User: Which surface does this minibinder cover on its target, a winged helix-turn-helix domain-containing protein from Haloferacaceae?

Target: MDKAFLNPKTVQILISLTGGTSYANEISTTVDCTYSHTVRILQKLEENGLVEGEKEGRKKNYKLTDEGQERAEALVNFLEAGGENQS

Starting binder: SRSDEITAKLALAAVLYMREQGMSARTIRRNLKAYLKTQSRAVVEEFLSLVSERAEKEEAEGVGGPDFFSARDAAAVIEERPAEIAAQ

This is the structural model for those sequences.
Amino acid sequence: MDKAFLNPKTVQILISLTGGTSYANEISTTVDCTYSHTVRILQKLEENGLVEGEKEGRKKNYKLTDEGQERAEALVNFLEAGGENQS
Amino acid sequence: SRSDEITAKLALAAVLYMREQGMSARTIRRNLKAYLKTQSRAVVEEFLSLVSERAEKEEAEGVGGPDFFSARDAAAVIEERPAEIAAQ
């Protein structure tokens, strides 16, 4: 459970979902991660209230929750924290 | 709290991502300190605990863990935060 949160791919998955909903296979391609690892990370994010999956027939369509969106945006800001400094 | 733990864990994951992308330790530390100054004391303390645990694990494995955040850095960040952020 905690291992998923310590994986760099978790950051990539959260950020990739800021652009909208995606199926796990699309996410795995976007973040260059195996399908099985992608699903495992998504399940852990769902357990922690950061994403939610909605069944659309045989597939789950994943999106960020409100909390997940806030956290993904904070991660983008973190990755860019030094970009606004002028020295 | 659970929210503070999630915040701290995601911050560590972001640091590891930056390292994987080839960012220098100096740049990572600068970005990290700027970010943590906007976070609660609880987040800073939880992050220090997580990074220290990770560094000990990497040292035991002979990898030489990243030296991007120390107890001294945490103390400085905590003292430099605005009072309104410190109350959060």

Reply: It covers a largely hydrophobic surface formed by the target's Phe5, Leu6, Pro8 and Leu14 and by a later helix bearing Arg71, Leu75, Phe78 and Leu79. The 88-residue binder lays its first helix across this surface, while its second helix meets the area around Phe78. All structures and effects on binding here are computed predictions, not measurements.

User: What does K9H do?

Reply: Binder Lys9, in the first helix, rests against target Phe5. The design is predicted to bind better and becomes the incumbent. His9 keeps that contact and adds target Met1 and Leu6, although binder Asn31 loses its hydrogen bond to the backbone of target Gly82. A shorter, less charged side chain probably suits this nonpolar patch.

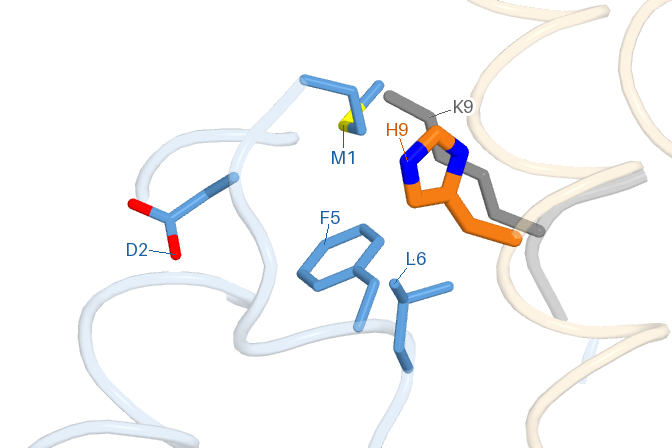
K9H near target Met1, Phe5 and Leu6, with the old side chain gray, the new one orange and target residues blue. Here and below, any dashes link polar atoms that lie close in one sampled model; the discussion ignores those that don't recur across predictions.

User: What about T7E?

Reply: Binder Thr7, in the first helix, hydrogen-bonds to target Arg71. This design ranks lower than the incumbent. Glu7 forms a salt bridge with the arginine, but binder Ser3 loses its backbone hydrogen bond to it. The charge pair may come at the expense of the surrounding polar geometry.

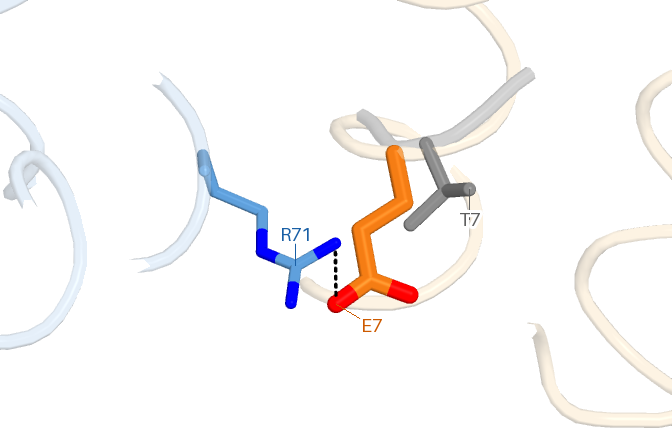
T7E beside target Arg71.

User: And R2K?

Reply: Binder Arg2, at the start of the first helix, hydrogen-bonds to target Asn48. The mutation is predicted to be tolerated, but is not carried forward. Lys2 only grazes target Glu47 and Asn48, which suggests that the original hydrogen bond contributes little.

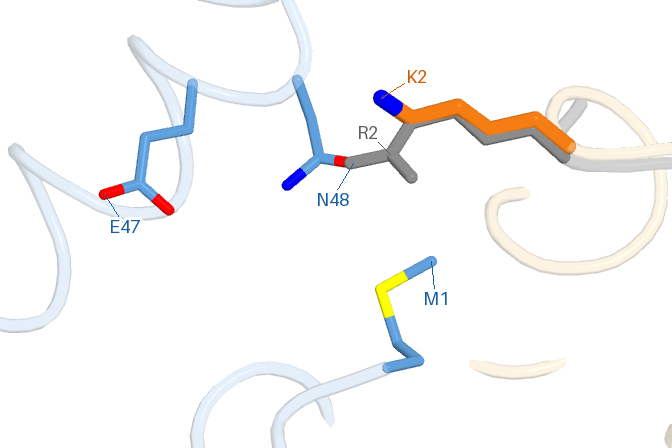
R2K near target Met1, Glu47 and Asn48.

User: How do L10I, V15A and N31F fare together?

Reply: Binder Leu10 sits against target Leu14, Arg71 and Leu75, and binder Val15 brushes target Phe78. Asn31, in the binder's second helix, meets target Ala81 and Gly82. The design is expected to be a weaker binder than the incumbent. Ile10 loses target Leu14, Ala15 makes no lasting contact, and Phe31 adds target Phe78 while binder Leu32 loses it. Isoleucine's branching may fit poorly, but the mutations cannot be judged separately.

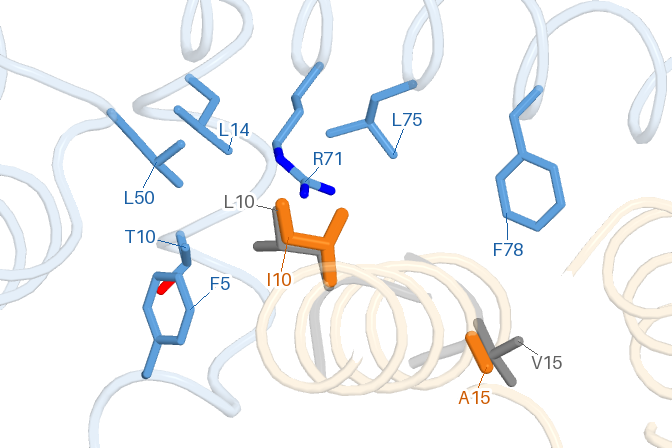
L10I and V15A with target Leu14, Arg71, Leu75 and Phe78.

User: What happens with N31V alone?

Reply: Binder Asn31 lies against target Ala81 and Gly82. The design ranks about level with the incumbent, which stays. Val31 touches target Phe78 and Ala81, and binder Thr27 picks up target Gly82, while binder Leu10 loses target Leu75. These gains and losses may cancel.

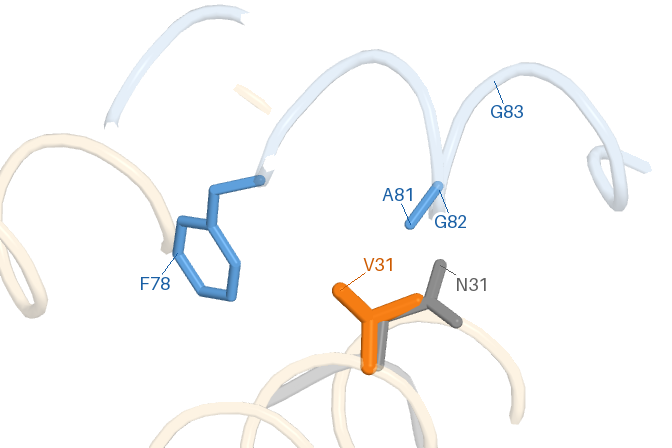
N31V beside target Phe78, Ala81 and Gly82.

User: What does L10H do?

Reply: Binder Leu10 nestles among target Leu14, Arg71 and Leu75. Histidine is predicted to be severely damaging, so leucine stays. His10 gives up those contacts for target Phe5, which binder Ile6 no longer touches. A polar ring is probably ill suited to this hydrophobic hollow, where its nitrogens would find few hydrogen-bond partners.

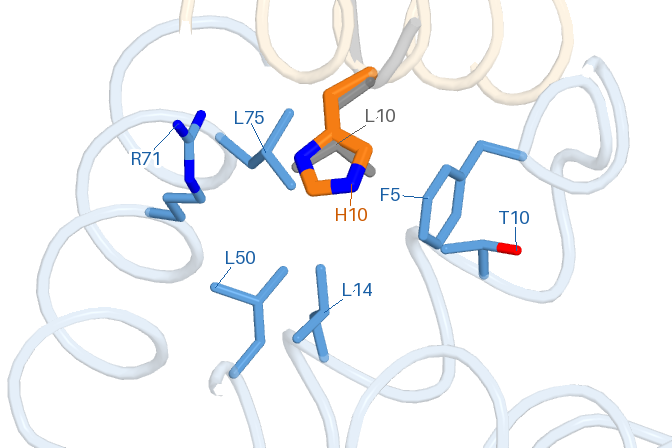
L10H among target Phe5, Leu14, Arg71 and Leu75.

User: How about I6Y?

Reply: Binder Ile6, a helical turn before Leu10, contacts target Phe5 and Arg71. The design is predicted to bind worse than the incumbent. Tyr6 also reaches target Met1 and Leu50, but binder Arg2 loses its hydrogen bond to target Asn48, Ser3 its backbone bond to target Arg71, and His9 its contact with target Met1. The bulky ring seems to displace its neighbors.

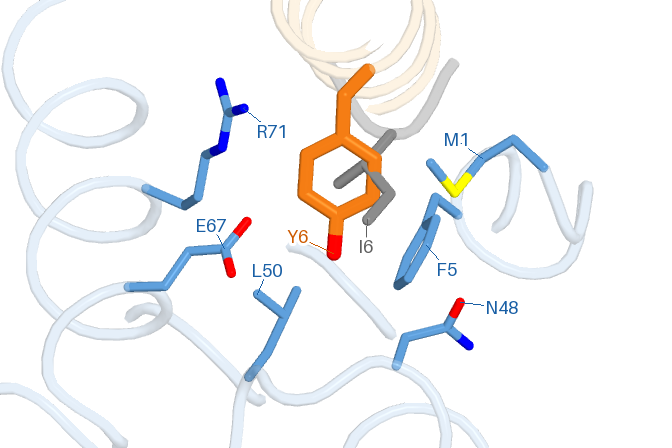
I6Y with target Met1, Phe5, Asn48, Leu50 and Arg71.

User: And E5D?

Reply: Binder Glu5, in the first helix, only skims target Met1. Predicted binding is about unchanged, and the incumbent stays. Asp5 settles against that methionine. Keeping the same charge at a peripheral position probably alters little.

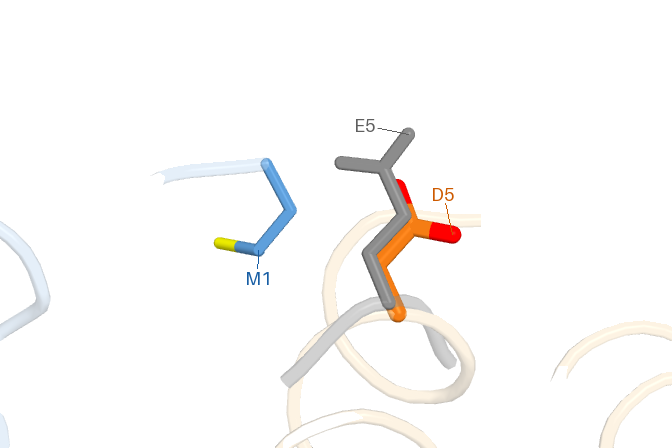
E5D beside target Met1.

User: What comes of combining I6V, L10F and Y17R?

Reply: Binder Ile6 touches target Phe5 and Arg71, and Leu10 touches target Leu14, Arg71 and Leu75. Tyr17, farther along the same helix, covers target Pro8, Gln12 and Leu79. The combination is predicted to be tolerated, without replacing the incumbent. Val6 trades target Phe5 for Met1, while Phe10 adds target Phe5 and Leu50. Arg17 loses target Pro8 but hydrogen-bonds to Gln12. The larger phenylalanine may compensate for the smaller valine, though neither effect is isolated.

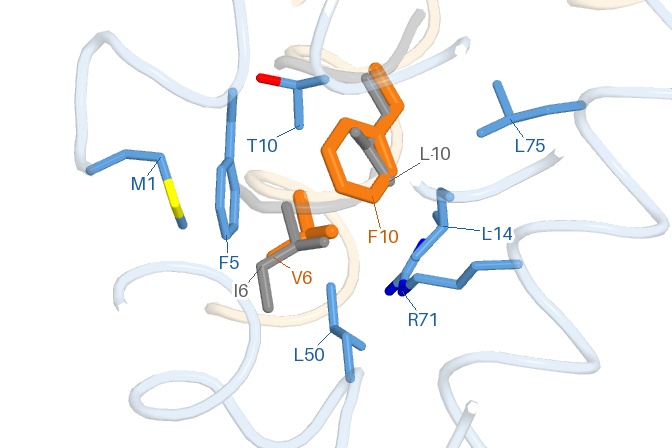
L10F and I6V with target Met1, Phe5, Leu14, Leu50 and Arg71.

User: What about I6T?

Reply: Binder Ile6 leans on target Phe5 and Arg71. With threonine the design ranks lower and is set aside. Thr6 exchanges target Phe5 for Met1, and binder Leu10 loses target Leu75. A smaller, more polar side chain likely leaves this cluster underfilled.

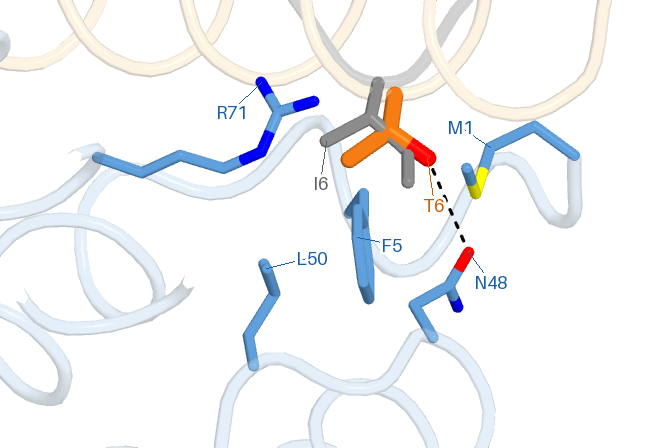
I6T near target Met1, Phe5 and Arg71.

User: What does H9A do?

Reply: Binder His9 contacts target Met1, Phe5 and Leu6. The mutation is predicted to be advantageous, giving a new incumbent. Ala9 reaches the same residues with just a methyl group. Binder Leu12 eases off target Leu6, while binder Asn31 gains contact with target Phe78 and hydrogen bonds to the backbones of Phe78 and Leu79. Alanine is small and favors helices, so it may help the binder settle into place.

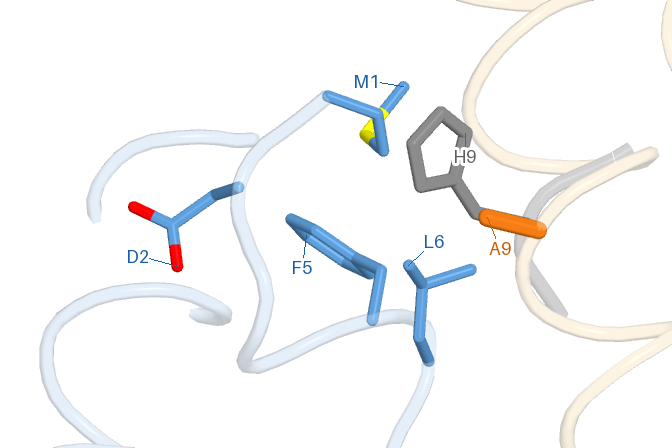
H9A beside target Met1, Phe5 and Leu6.

User: How do I6G, A9I and N31R fare?

Reply: Binder Ile6 now touches target Phe5, Asn48 and Arg71, and Ala9 touches target Met1, Phe5 and Leu6. Binder Asn31 hydrogen-bonds to the target backbone at Phe78, Leu79 and Gly82. A far weaker binder is expected, so the incumbent stays. Gly6 hardly reaches the target, Ile9 gains no partners, and Arg31 keeps only the Leu79 bond. Glycine removes packing and may loosen the helix, but any of these mutations could contribute.

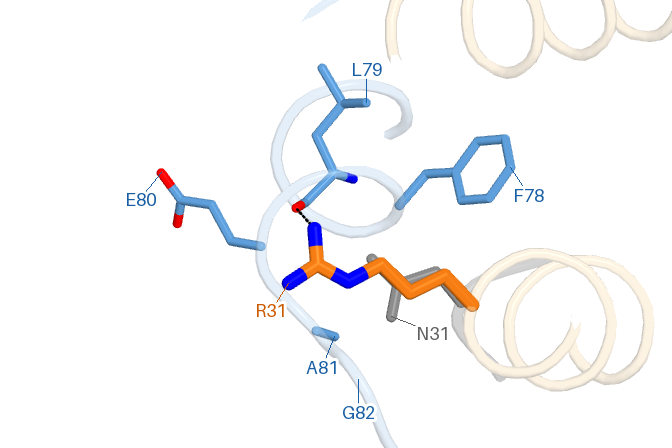
N31R with target Phe78, Leu79, Ala81 and Gly82.

User: And A13I, Y17M and M23D?

Reply: Binder Ala13 rests on target Leu6, and Tyr17 on target Pro8, Gln12 and Leu79. Met23, in a binder loop, grazes target Leu79. This design ranks far lower than the incumbent. Ile13 adds target Asn7 and Val11, Met17 touches only target Val11 and Leu79, and Asp23 has no stable contact. Farther away, binder Arg2 and Ser3 lose hydrogen bonds to the target. Bulk at position 13 might shift the helix, though the cause is not isolated.

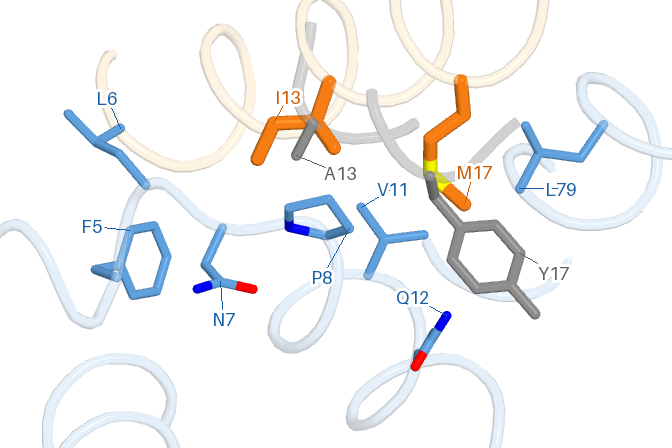
A13I and Y17M near target Leu6, Asn7, Pro8, Val11 and Leu79.

User: What happens with L12Y?

Reply: Binder Leu12, in the first helix, lightly brushes target Leu6. The mutation is predicted to be damaging and is not kept. Tyr12 makes similarly faint contact. Binder Leu50 gains target Leu6, but binder Ala9 loses it and Leu10 loses target Phe5. The contacts at position 12 do not explain the result, so the effect may be indirect.

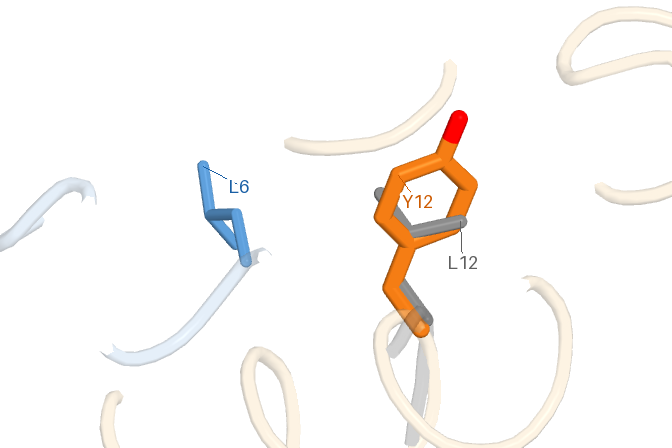
L12Y beside target Leu6.

User: What about R2P, Y17L and A83E?

Reply: Binder Arg2 hydrogen-bonds to target Asn48, Tyr17 covers target Pro8, Gln12 and Leu79, and Ala83 lies in a binder loop without lasting target contact. The design ranks higher and becomes the incumbent. Leu17 keeps the tyrosine's partners and adds target Val11, while Pro2 and Glu83 make no persistent contact. Leucine's fit against this mostly nonpolar patch is a plausible reason, but the other mutations may share the credit.

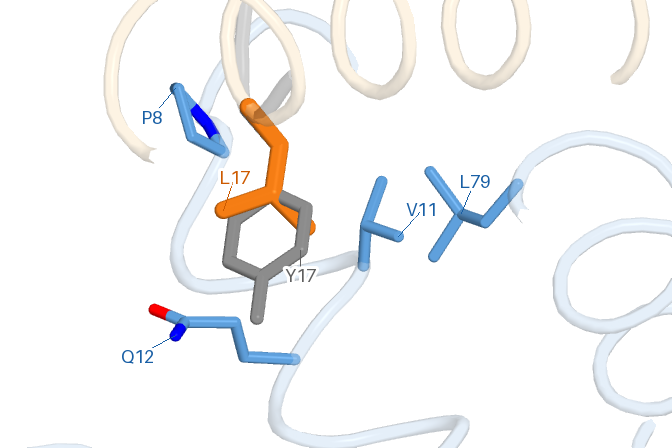
Y17L among target Pro8, Val11, Gln12 and Leu79.

User: How do A9V, L16K and L17E fare together?

Reply: Binder Ala9 meets target Met1, Phe5 and Leu6, Leu16 skims target Leu6 and Pro8, and Leu17 contacts target Pro8, Val11, Gln12 and Leu79. The design is predicted to bind much worse than the incumbent. Val9 loses target Met1, and Lys16 lies against target Pro8. Glu17 hydrogen-bonds to target Gln12 but loses Pro8 and Val11. Placing charges against nonpolar surface may be costly, although the valine could also matter.

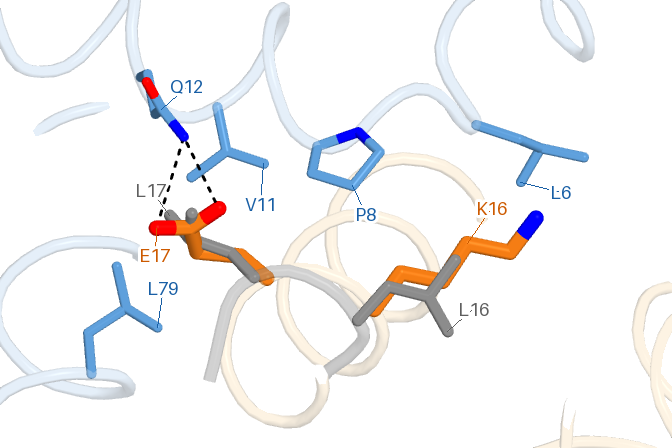
L17E and L16K near target Pro8, Val11, Gln12 and Leu79.

User: Which design ranks highest overall?

Reply: The incumbent, carrying R2P, K9A (by way of histidine), Y17L and A83E. It is predicted to bind far better than the start, and its interface is modelled with confidence.

Final binder: SPSDEITAALALAAVLLMREQGMSARTIRRNLKAYLKTQSRAVVEEFLSLVSERAEKEEAEGVGGPDFFSARDAAAVIEERPEEIAAQ

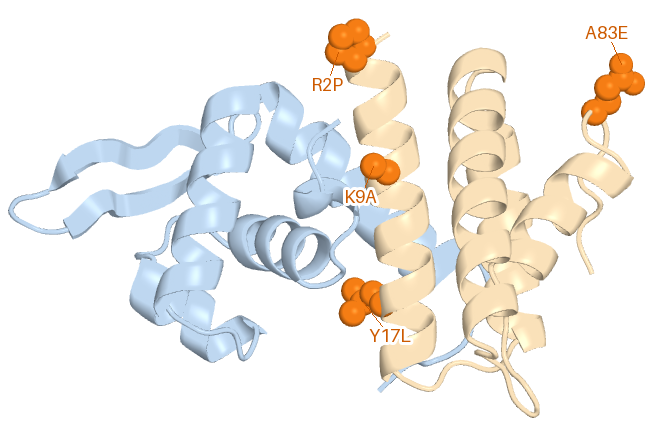
The final complex, with the target pale blue, the binder pale orange and side chains that differ from the start as orange spheres.

User: What does this target want from a binder?

Reply: The predictions favor a helix with a closely fitted hydrophobic face. Binder Ile6 and Leu10 together cover target Phe5, Leu14, Arg71 and Leu75. Small side chains, Ala9 and Ala13, face target Leu6, and Leu17 spans target Pro8, Val11 and Leu79. The preferences at positions 13 and 17 are less certain, since they rest on combined mutations. Binder Ala14, Val15, Met18, Leu32 and Tyr35 surround target Phe78.

Polar contacts flank this face in the model. Binder Ser3 and Thr7 hydrogen-bond to target Arg71, while binder Thr27 and Arg30 engage target Glu84. Binder Asn31 bonds to the target backbone, though valine there is predicted to be tolerated in an earlier design. Positions 2 and 5 appear permissive.

On the binder, the predictions disfavor histidine at 10, tyrosine or threonine at 6, glutamate at 7 and tyrosine at 12. Less directly, they argue against glycine at 6, bulk at 13 and glutamate at 17. They favor side chains that fit without disturbing their neighbors, even over ones that add a salt bridge or reach more of the target.